Mutating an antibody Fv against a rhodanese-like domain from Hexamita inflata

The target was a rhodanese-like domain from Hexamita inflata, possibly one part of a larger protein. The binder was an antibody Fv, made of heavy-chain and light-chain variable domains.

Target sequence: MMQMFSPSSLIIDVRDHDYGLGGCIQNAIHIPHFYPQKIINRVNNSPFIFIYVYCQCGLNRSVKIANILRENCFGKEIFVIEGGFTQFSDEFRQFIV

Starting Fv: VH: QVQLQQSGAELVKPGASVKLSCKASGYLALVSYSYWVKQRPGQGLEWIGEINIRTGETNFNEKFKSKATLTVDKSSSTAYMQLSSLTSEDSAVYYCTRGEMMAYWGQGTLVTVSA VL: DIQMTQSPASLSVSVGETVTITCRASENVLLNLAWYQQKQGKSPQLLVYAIFFLLDGVPSRFSGSGSGTQYSLKINSLQSEDFGSYYCQHHDDNTWTFGGGTKLEIK

Residues are numbered sequentially along each chain, rather than by an antibody numbering scheme. The site centred on the target loop P32, H33, F34 and Y35 and the helical residues P36 and Q37 that follow it. Nearby lay target H17 in another loop, and target K64 and I68 in a helix. Heavy-chain CDR-H3 lay against the central loop, while the light chain reached both that loop and the helices. Every structure and every effect on binding described here came from computation, not experiment.

1. The first mutant combined heavy-chain E100->D in CDR-H3 with light-chain Y49->F in the framework. The glutamate had packed against target P32, F34 and Y35 and hydrogen-bonded to Y35, while the tyrosine had rested on target H33 and F34 and hydrogen-bonded to H33. The pair was predicted to boost binding and became the current lead. Aspartate kept all of glutamate's contacts, and phenylalanine kept the packing without the hydrogen bond. Light-chain L31 lost touch with target I68. A shorter, less flexible acid or a less polar ring may have suited this aromatic loop, but their contributions could not be separated.

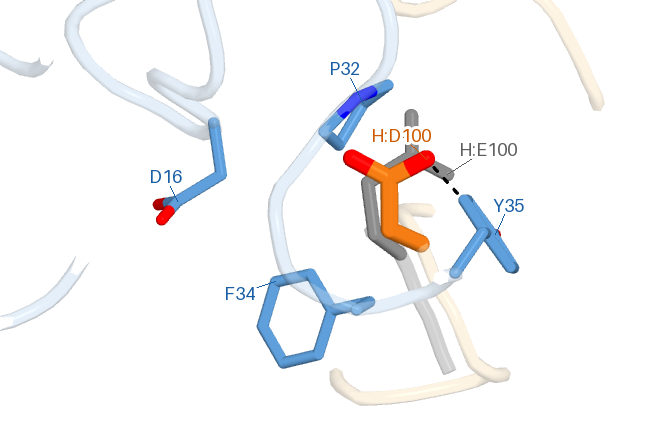
Heavy-chain E100->D beside target D16, P32, F34 and Y35, with the old side chain in gray, the new one in orange and target residues in blue. The close-ups each come from a single predicted structure, whose polar contacts are dashed; some don't hold up in repeat predictions, and the text doesn't count them.

2. Light-chain L31->V shortened a CDR-L1 leucine that had packed against target P36 and Q37. Predicted affinity decreased sharply, and the mutation was discarded. No reliable pose emerged, so new contacts could not be assigned. Valine has less reach than leucine and branches at the beta carbon, next to the backbone; either feature might have spoiled the fit.

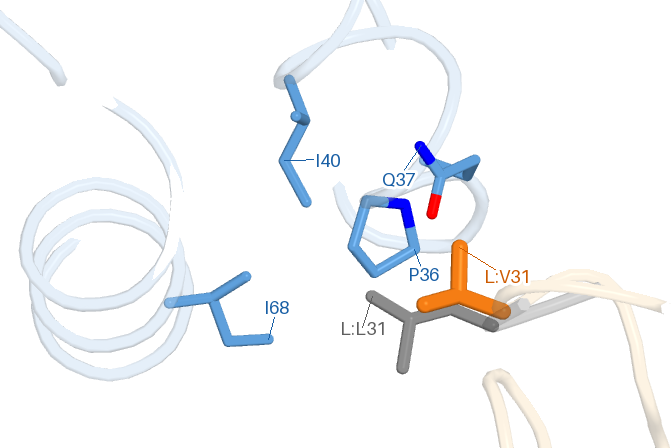
Light-chain L31->V, laid onto the earlier design's pose, with target P36, Q37, I40 and I68.

3. Light-chain L31->I replaced the same leucine, next to target P36 and Q37, with its isomer. This mutant was predicted to bind far worse than the current lead, and again its placement on the target was uncertain. Since isoleucine matches leucine in size and roughly in hydrophobicity, the beta branch it shares with valine was the likelier problem.

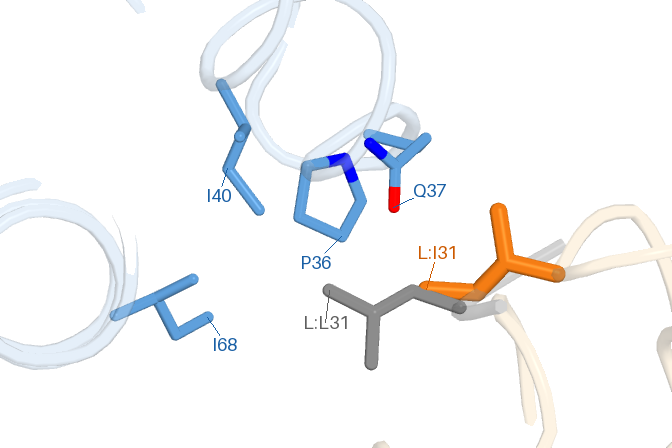
Light-chain L31->I with target P36, Q37, I40 and I68.

4. Heavy-chain M101->L altered a CDR-H3 residue that had packed against target F34 and Y35 and made a backbone hydrogen bond to Y35. Predicted affinity was essentially unchanged, so methionine stayed. Leucine preserved all these interactions. A backbone bond needs no particular side chain, and either nonpolar residue could apparently cover the target's rings.

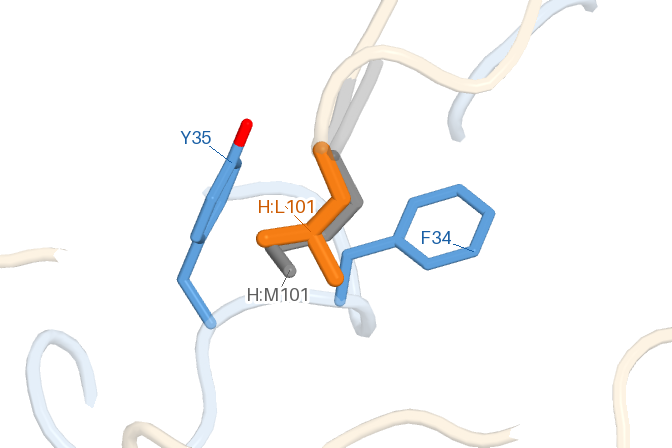
Heavy-chain M101->L with target F34 and Y35.

5. Light-chain F53->L removed a CDR-L2 ring that had lain against target K64 and I68. The modelled interaction got stronger, making this mutant the current lead. Leucine only grazed target P36, K64 and I68, but neighbouring light-chain F52 now packed against I68. The smaller residue may have let the loop settle more comfortably against the helix, even though its own contacts were fainter.

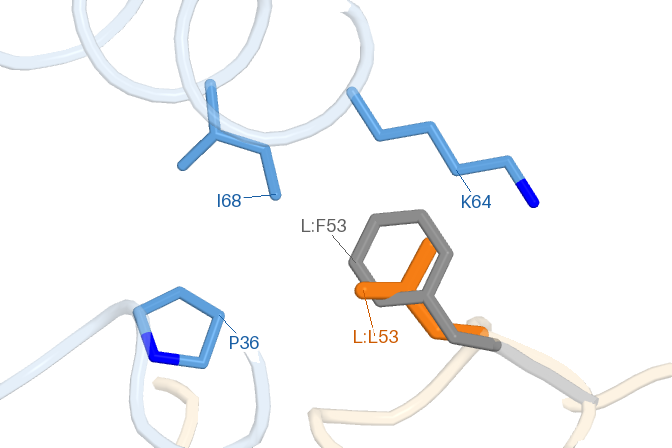
Light-chain F53->L with target P36, K64 and I68.

6. Heavy-chain L30->G deleted a CDR-H1 side chain that had made no persistent contact with the target. The calculation showed no real preference, and leucine was retained. Glycine made no stable contact either, consistent with a position outside the interface.

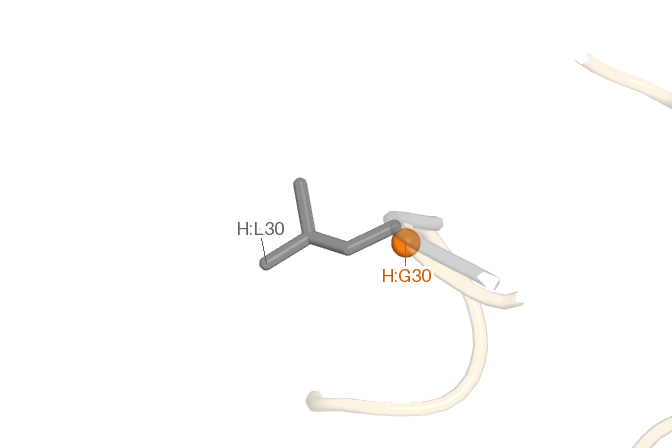
Heavy-chain L30->G, with no target residue close enough to be drawn.

7. Light-chain L53->F and D56->V were introduced together in CDR-L2. The leucine had brushed target P36, K64 and I68, and the aspartate had just reached target N60. The combination was strongly disfavored by the calculation and was dropped. The restored phenylalanine packed against target K64 and I68, light-chain F52 lost its contact with I68, and valine had no lasting target contact. Undoing mutant 5 probably explained part of the decline, and its size suggested that replacing the aspartate added a further cost.

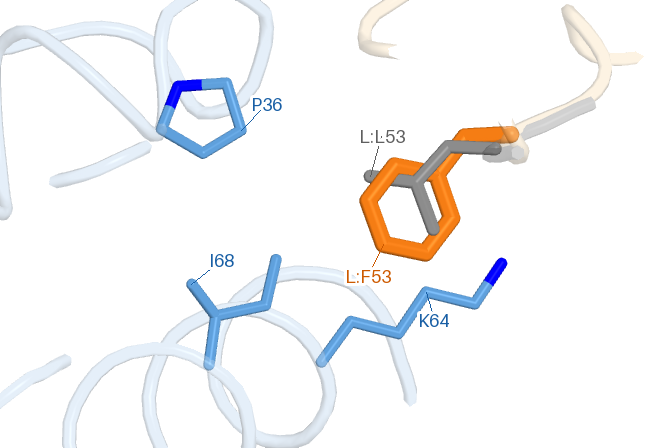
Light-chain L53->F with target P36, K64 and I68.

8. Heavy-chain A103->L enlarged a CDR-H3 residue that had not touched the target consistently. The mutation was predicted to boost binding, and this mutant became the current lead. Leucine made only glancing contact with target F34. It may have extended the nonpolar surface around that ring or steadied CDR-H3, although so faint a contact did not fully explain the gain.

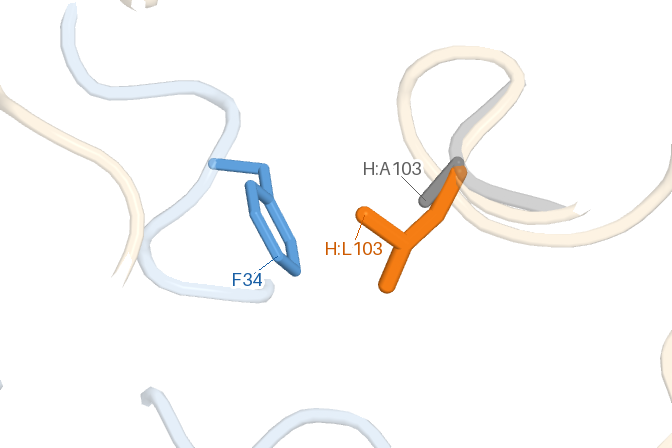
Heavy-chain A103->L with target F34.

9. Light-chain L31->Y changed a leucine that, in the current lead, packed against target P36 and made a backbone hydrogen bond to target Q37. The mutant was predicted to bind about equally well and was not adopted. Tyrosine kept the backbone bond, exchanged the P36 contact for packing against target Q37, I40, I68 and N72, and hydrogen-bonded to N72. The wider reach brought no net benefit. Still, tolerance of a large residue without a beta branch supported the idea that branching had hindered valine and isoleucine.

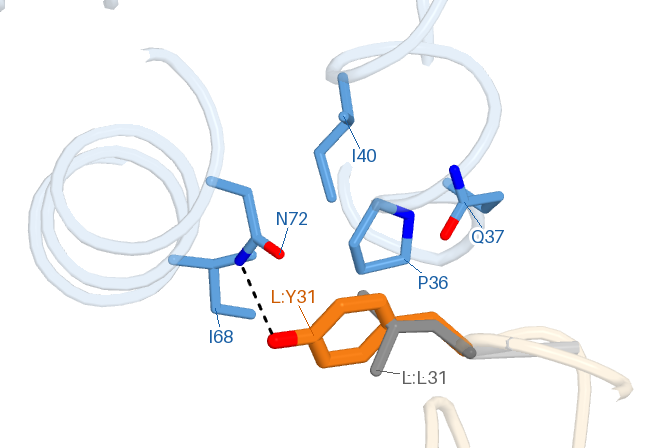
Light-chain L31->Y with target P36, Q37, I40, I68 and N72.

10. Light-chain F49->L replaced the framework ring that had rested on target H33 and F34. The modelled interaction got much weaker, so phenylalanine remained. Leucine touched target F34 and P36 but not H33. In addition, light-chain L31 lost its packing against target P36, and light-chain L55 lost its packing against target F34. A broad, flat ring seemed necessary to span the target's adjacent aromatic residues and keep the surrounding contacts in register.

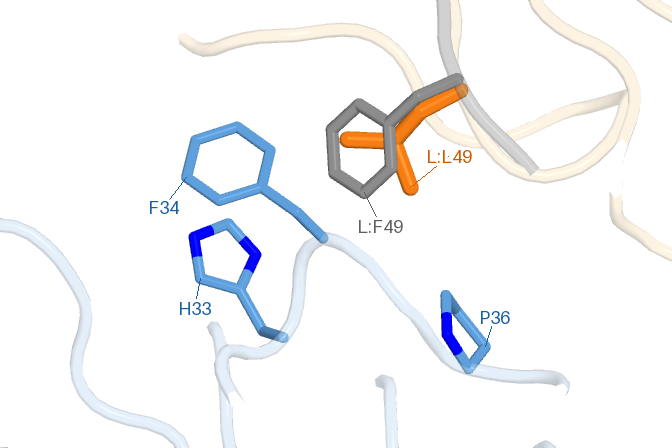
Light-chain F49->L with target H33, F34 and P36.

11. Light-chain L30->Y put an aromatic residue in place of a CDR-L1 leucine that had packed against target Q37. Predicted affinity hardly moved, and the current lead was kept. Tyrosine leaned on the same glutamine and found no new partner, suggesting that its extra bulk went unused.

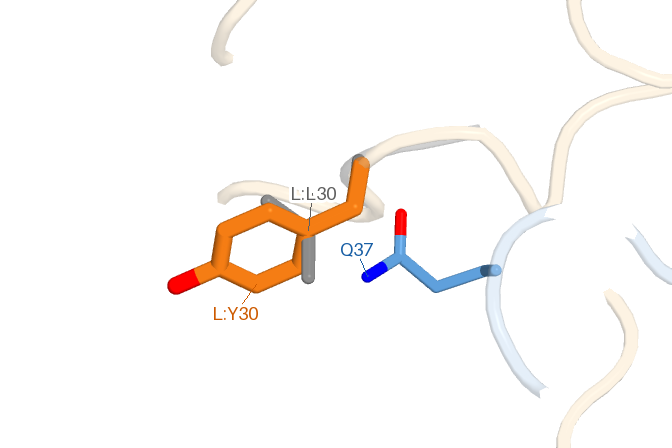
Light-chain L30->Y with target Q37.

12. Light-chain D56->I replaced the aspartate that had lightly touched target N60. The mutation was predicted to diminish binding and was set aside. Isoleucine, like valine in mutant 7, made no regular contact with the target. A small, charged residue probably suited this polar edge better than a hydrophobic one with nothing to pack against.

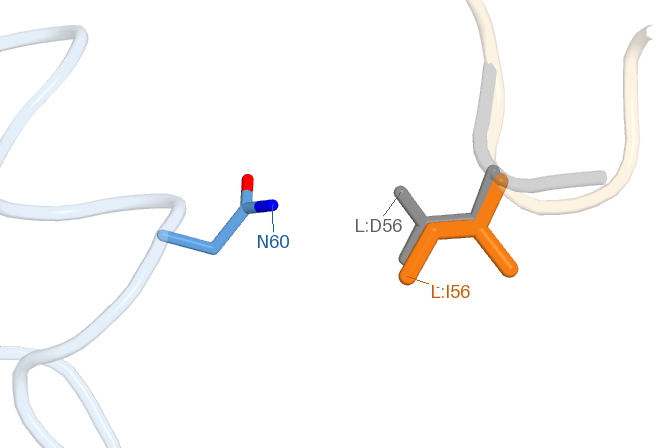
Light-chain D56->I with target N60.

13. Light-chain F49->Y was paired with light-chain L53->Q. The phenylalanine had packed against target H33 and F34, and the leucine had skimmed target P36, K64 and I68. This mutant was predicted to bind much worse and was not carried forward. Tyrosine kept the ring contacts and restored the hydrogen bond to target H33. Glutamine grazed target K64 and I68, and light-chain F52 again lost its packing against I68. Added polarity at these largely nonpolar contacts may have been costly, but neither mutation could be blamed individually.

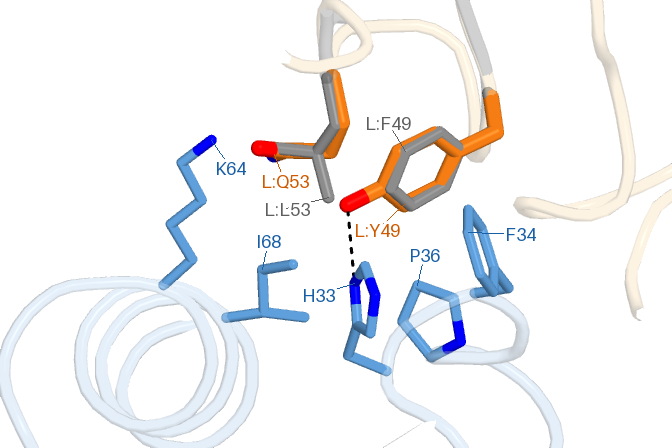
Light-chain F49->Y and L53->Q with target H33, F34, P36, K64 and I68.

14. Heavy-chain Y27->G removed the CDR-H1 ring that had packed against target H17. The modelled interaction was about as strong as before, and tyrosine was left in place. Glycine did not maintain the contact, which implied that this outlying interaction contributed little.

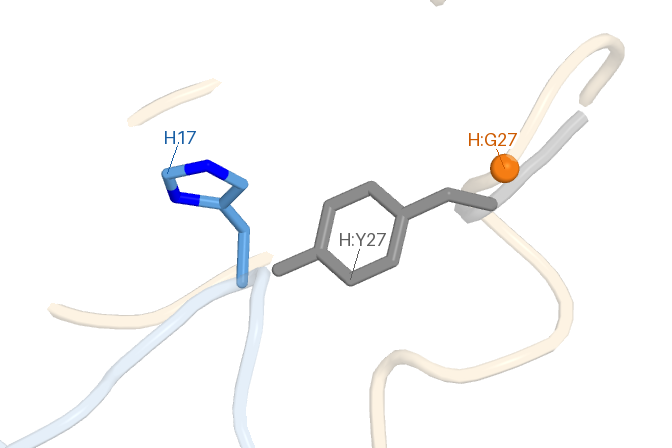
Heavy-chain Y27->G with target H17.

15. Light-chain F52->Y added a hydroxyl to the CDR-L2 ring that had packed against target I68. The calculation neither favored nor disfavored it, so the current lead stood. Tyrosine touched I68 only lightly, and light-chain L31 lost its contact with target P36. These shifts were apparently tolerable, so close packing against I68 may not have been the whole explanation for mutant 5.

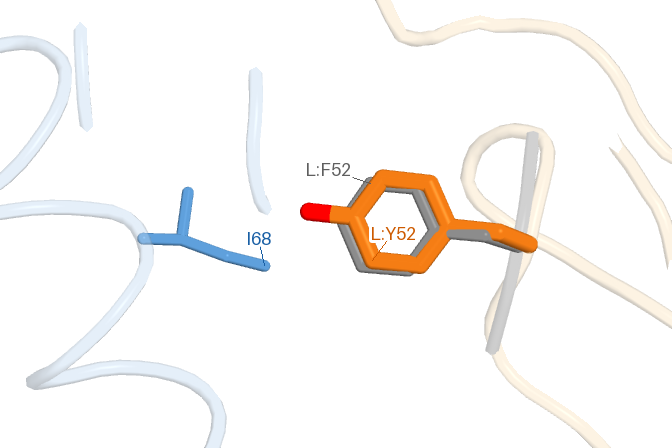
Light-chain F52->Y with target I68.

The best design overall was mutant 8, which carried heavy-chain E100->D and A103->L with light-chain Y49->F and F53->L. It was predicted to bind far better than the starting Fv, and its interface was modelled with confidence.

Final Fv: VH: QVQLQQSGAELVKPGASVKLSCKASGYLALVSYSYWVKQRPGQGLEWIGEINIRTGETNFNEKFKSKATLTVDKSSSTAYMQLSSLTSEDSAVYYCTRGDMMLYWGQGTLVTVSA VL: DIQMTQSPASLSVSVGETVTITCRASENVLLNLAWYQQKQGKSPQLLVFAIFLLLDGVPSRFSGSGSGTQYSLKINSLQSEDFGSYYCQHHDDNTWTFGGGTKLEIK

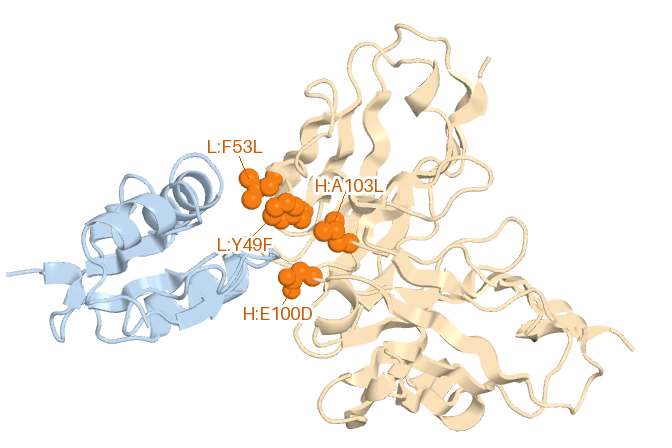
The final complex, with the target in pale blue, the binder in pale orange and side chains that differ from the start as orange spheres.

The predictions favored a binder that enclosed target H33, F34 and Y35 with mostly nonpolar side chains. This meant phenylalanine at light-chain 49, methionine or leucine at heavy-chain 101, and leucine at heavy-chain 103. Aspartate at heavy-chain 100 and the backbone of heavy-chain 101 supplied hydrogen bonds to target Y35. Light-chain L55, A50, H91 and N32 also touched target F34, P36, Y35 and Q37, respectively, but were never varied.

Along the target helices, the calculation favored leucine or tyrosine at light-chain 31 and leucine over phenylalanine at light-chain 53, and it accepted either phenylalanine or tyrosine at light-chain 52. Heavy-chain 27 and 30 and light-chain 30 were indifferent to the mutations tried. The changes predicted to be worth avoiding were beta-branched residues at light-chain 31, loss of the ring at light-chain 49, hydrophobic replacement of light-chain D56, and the pairing of light-chain Y49 with Q53. Throughout, the shape and placement of a side chain were a better guide to predicted affinity than the number of contacts it made.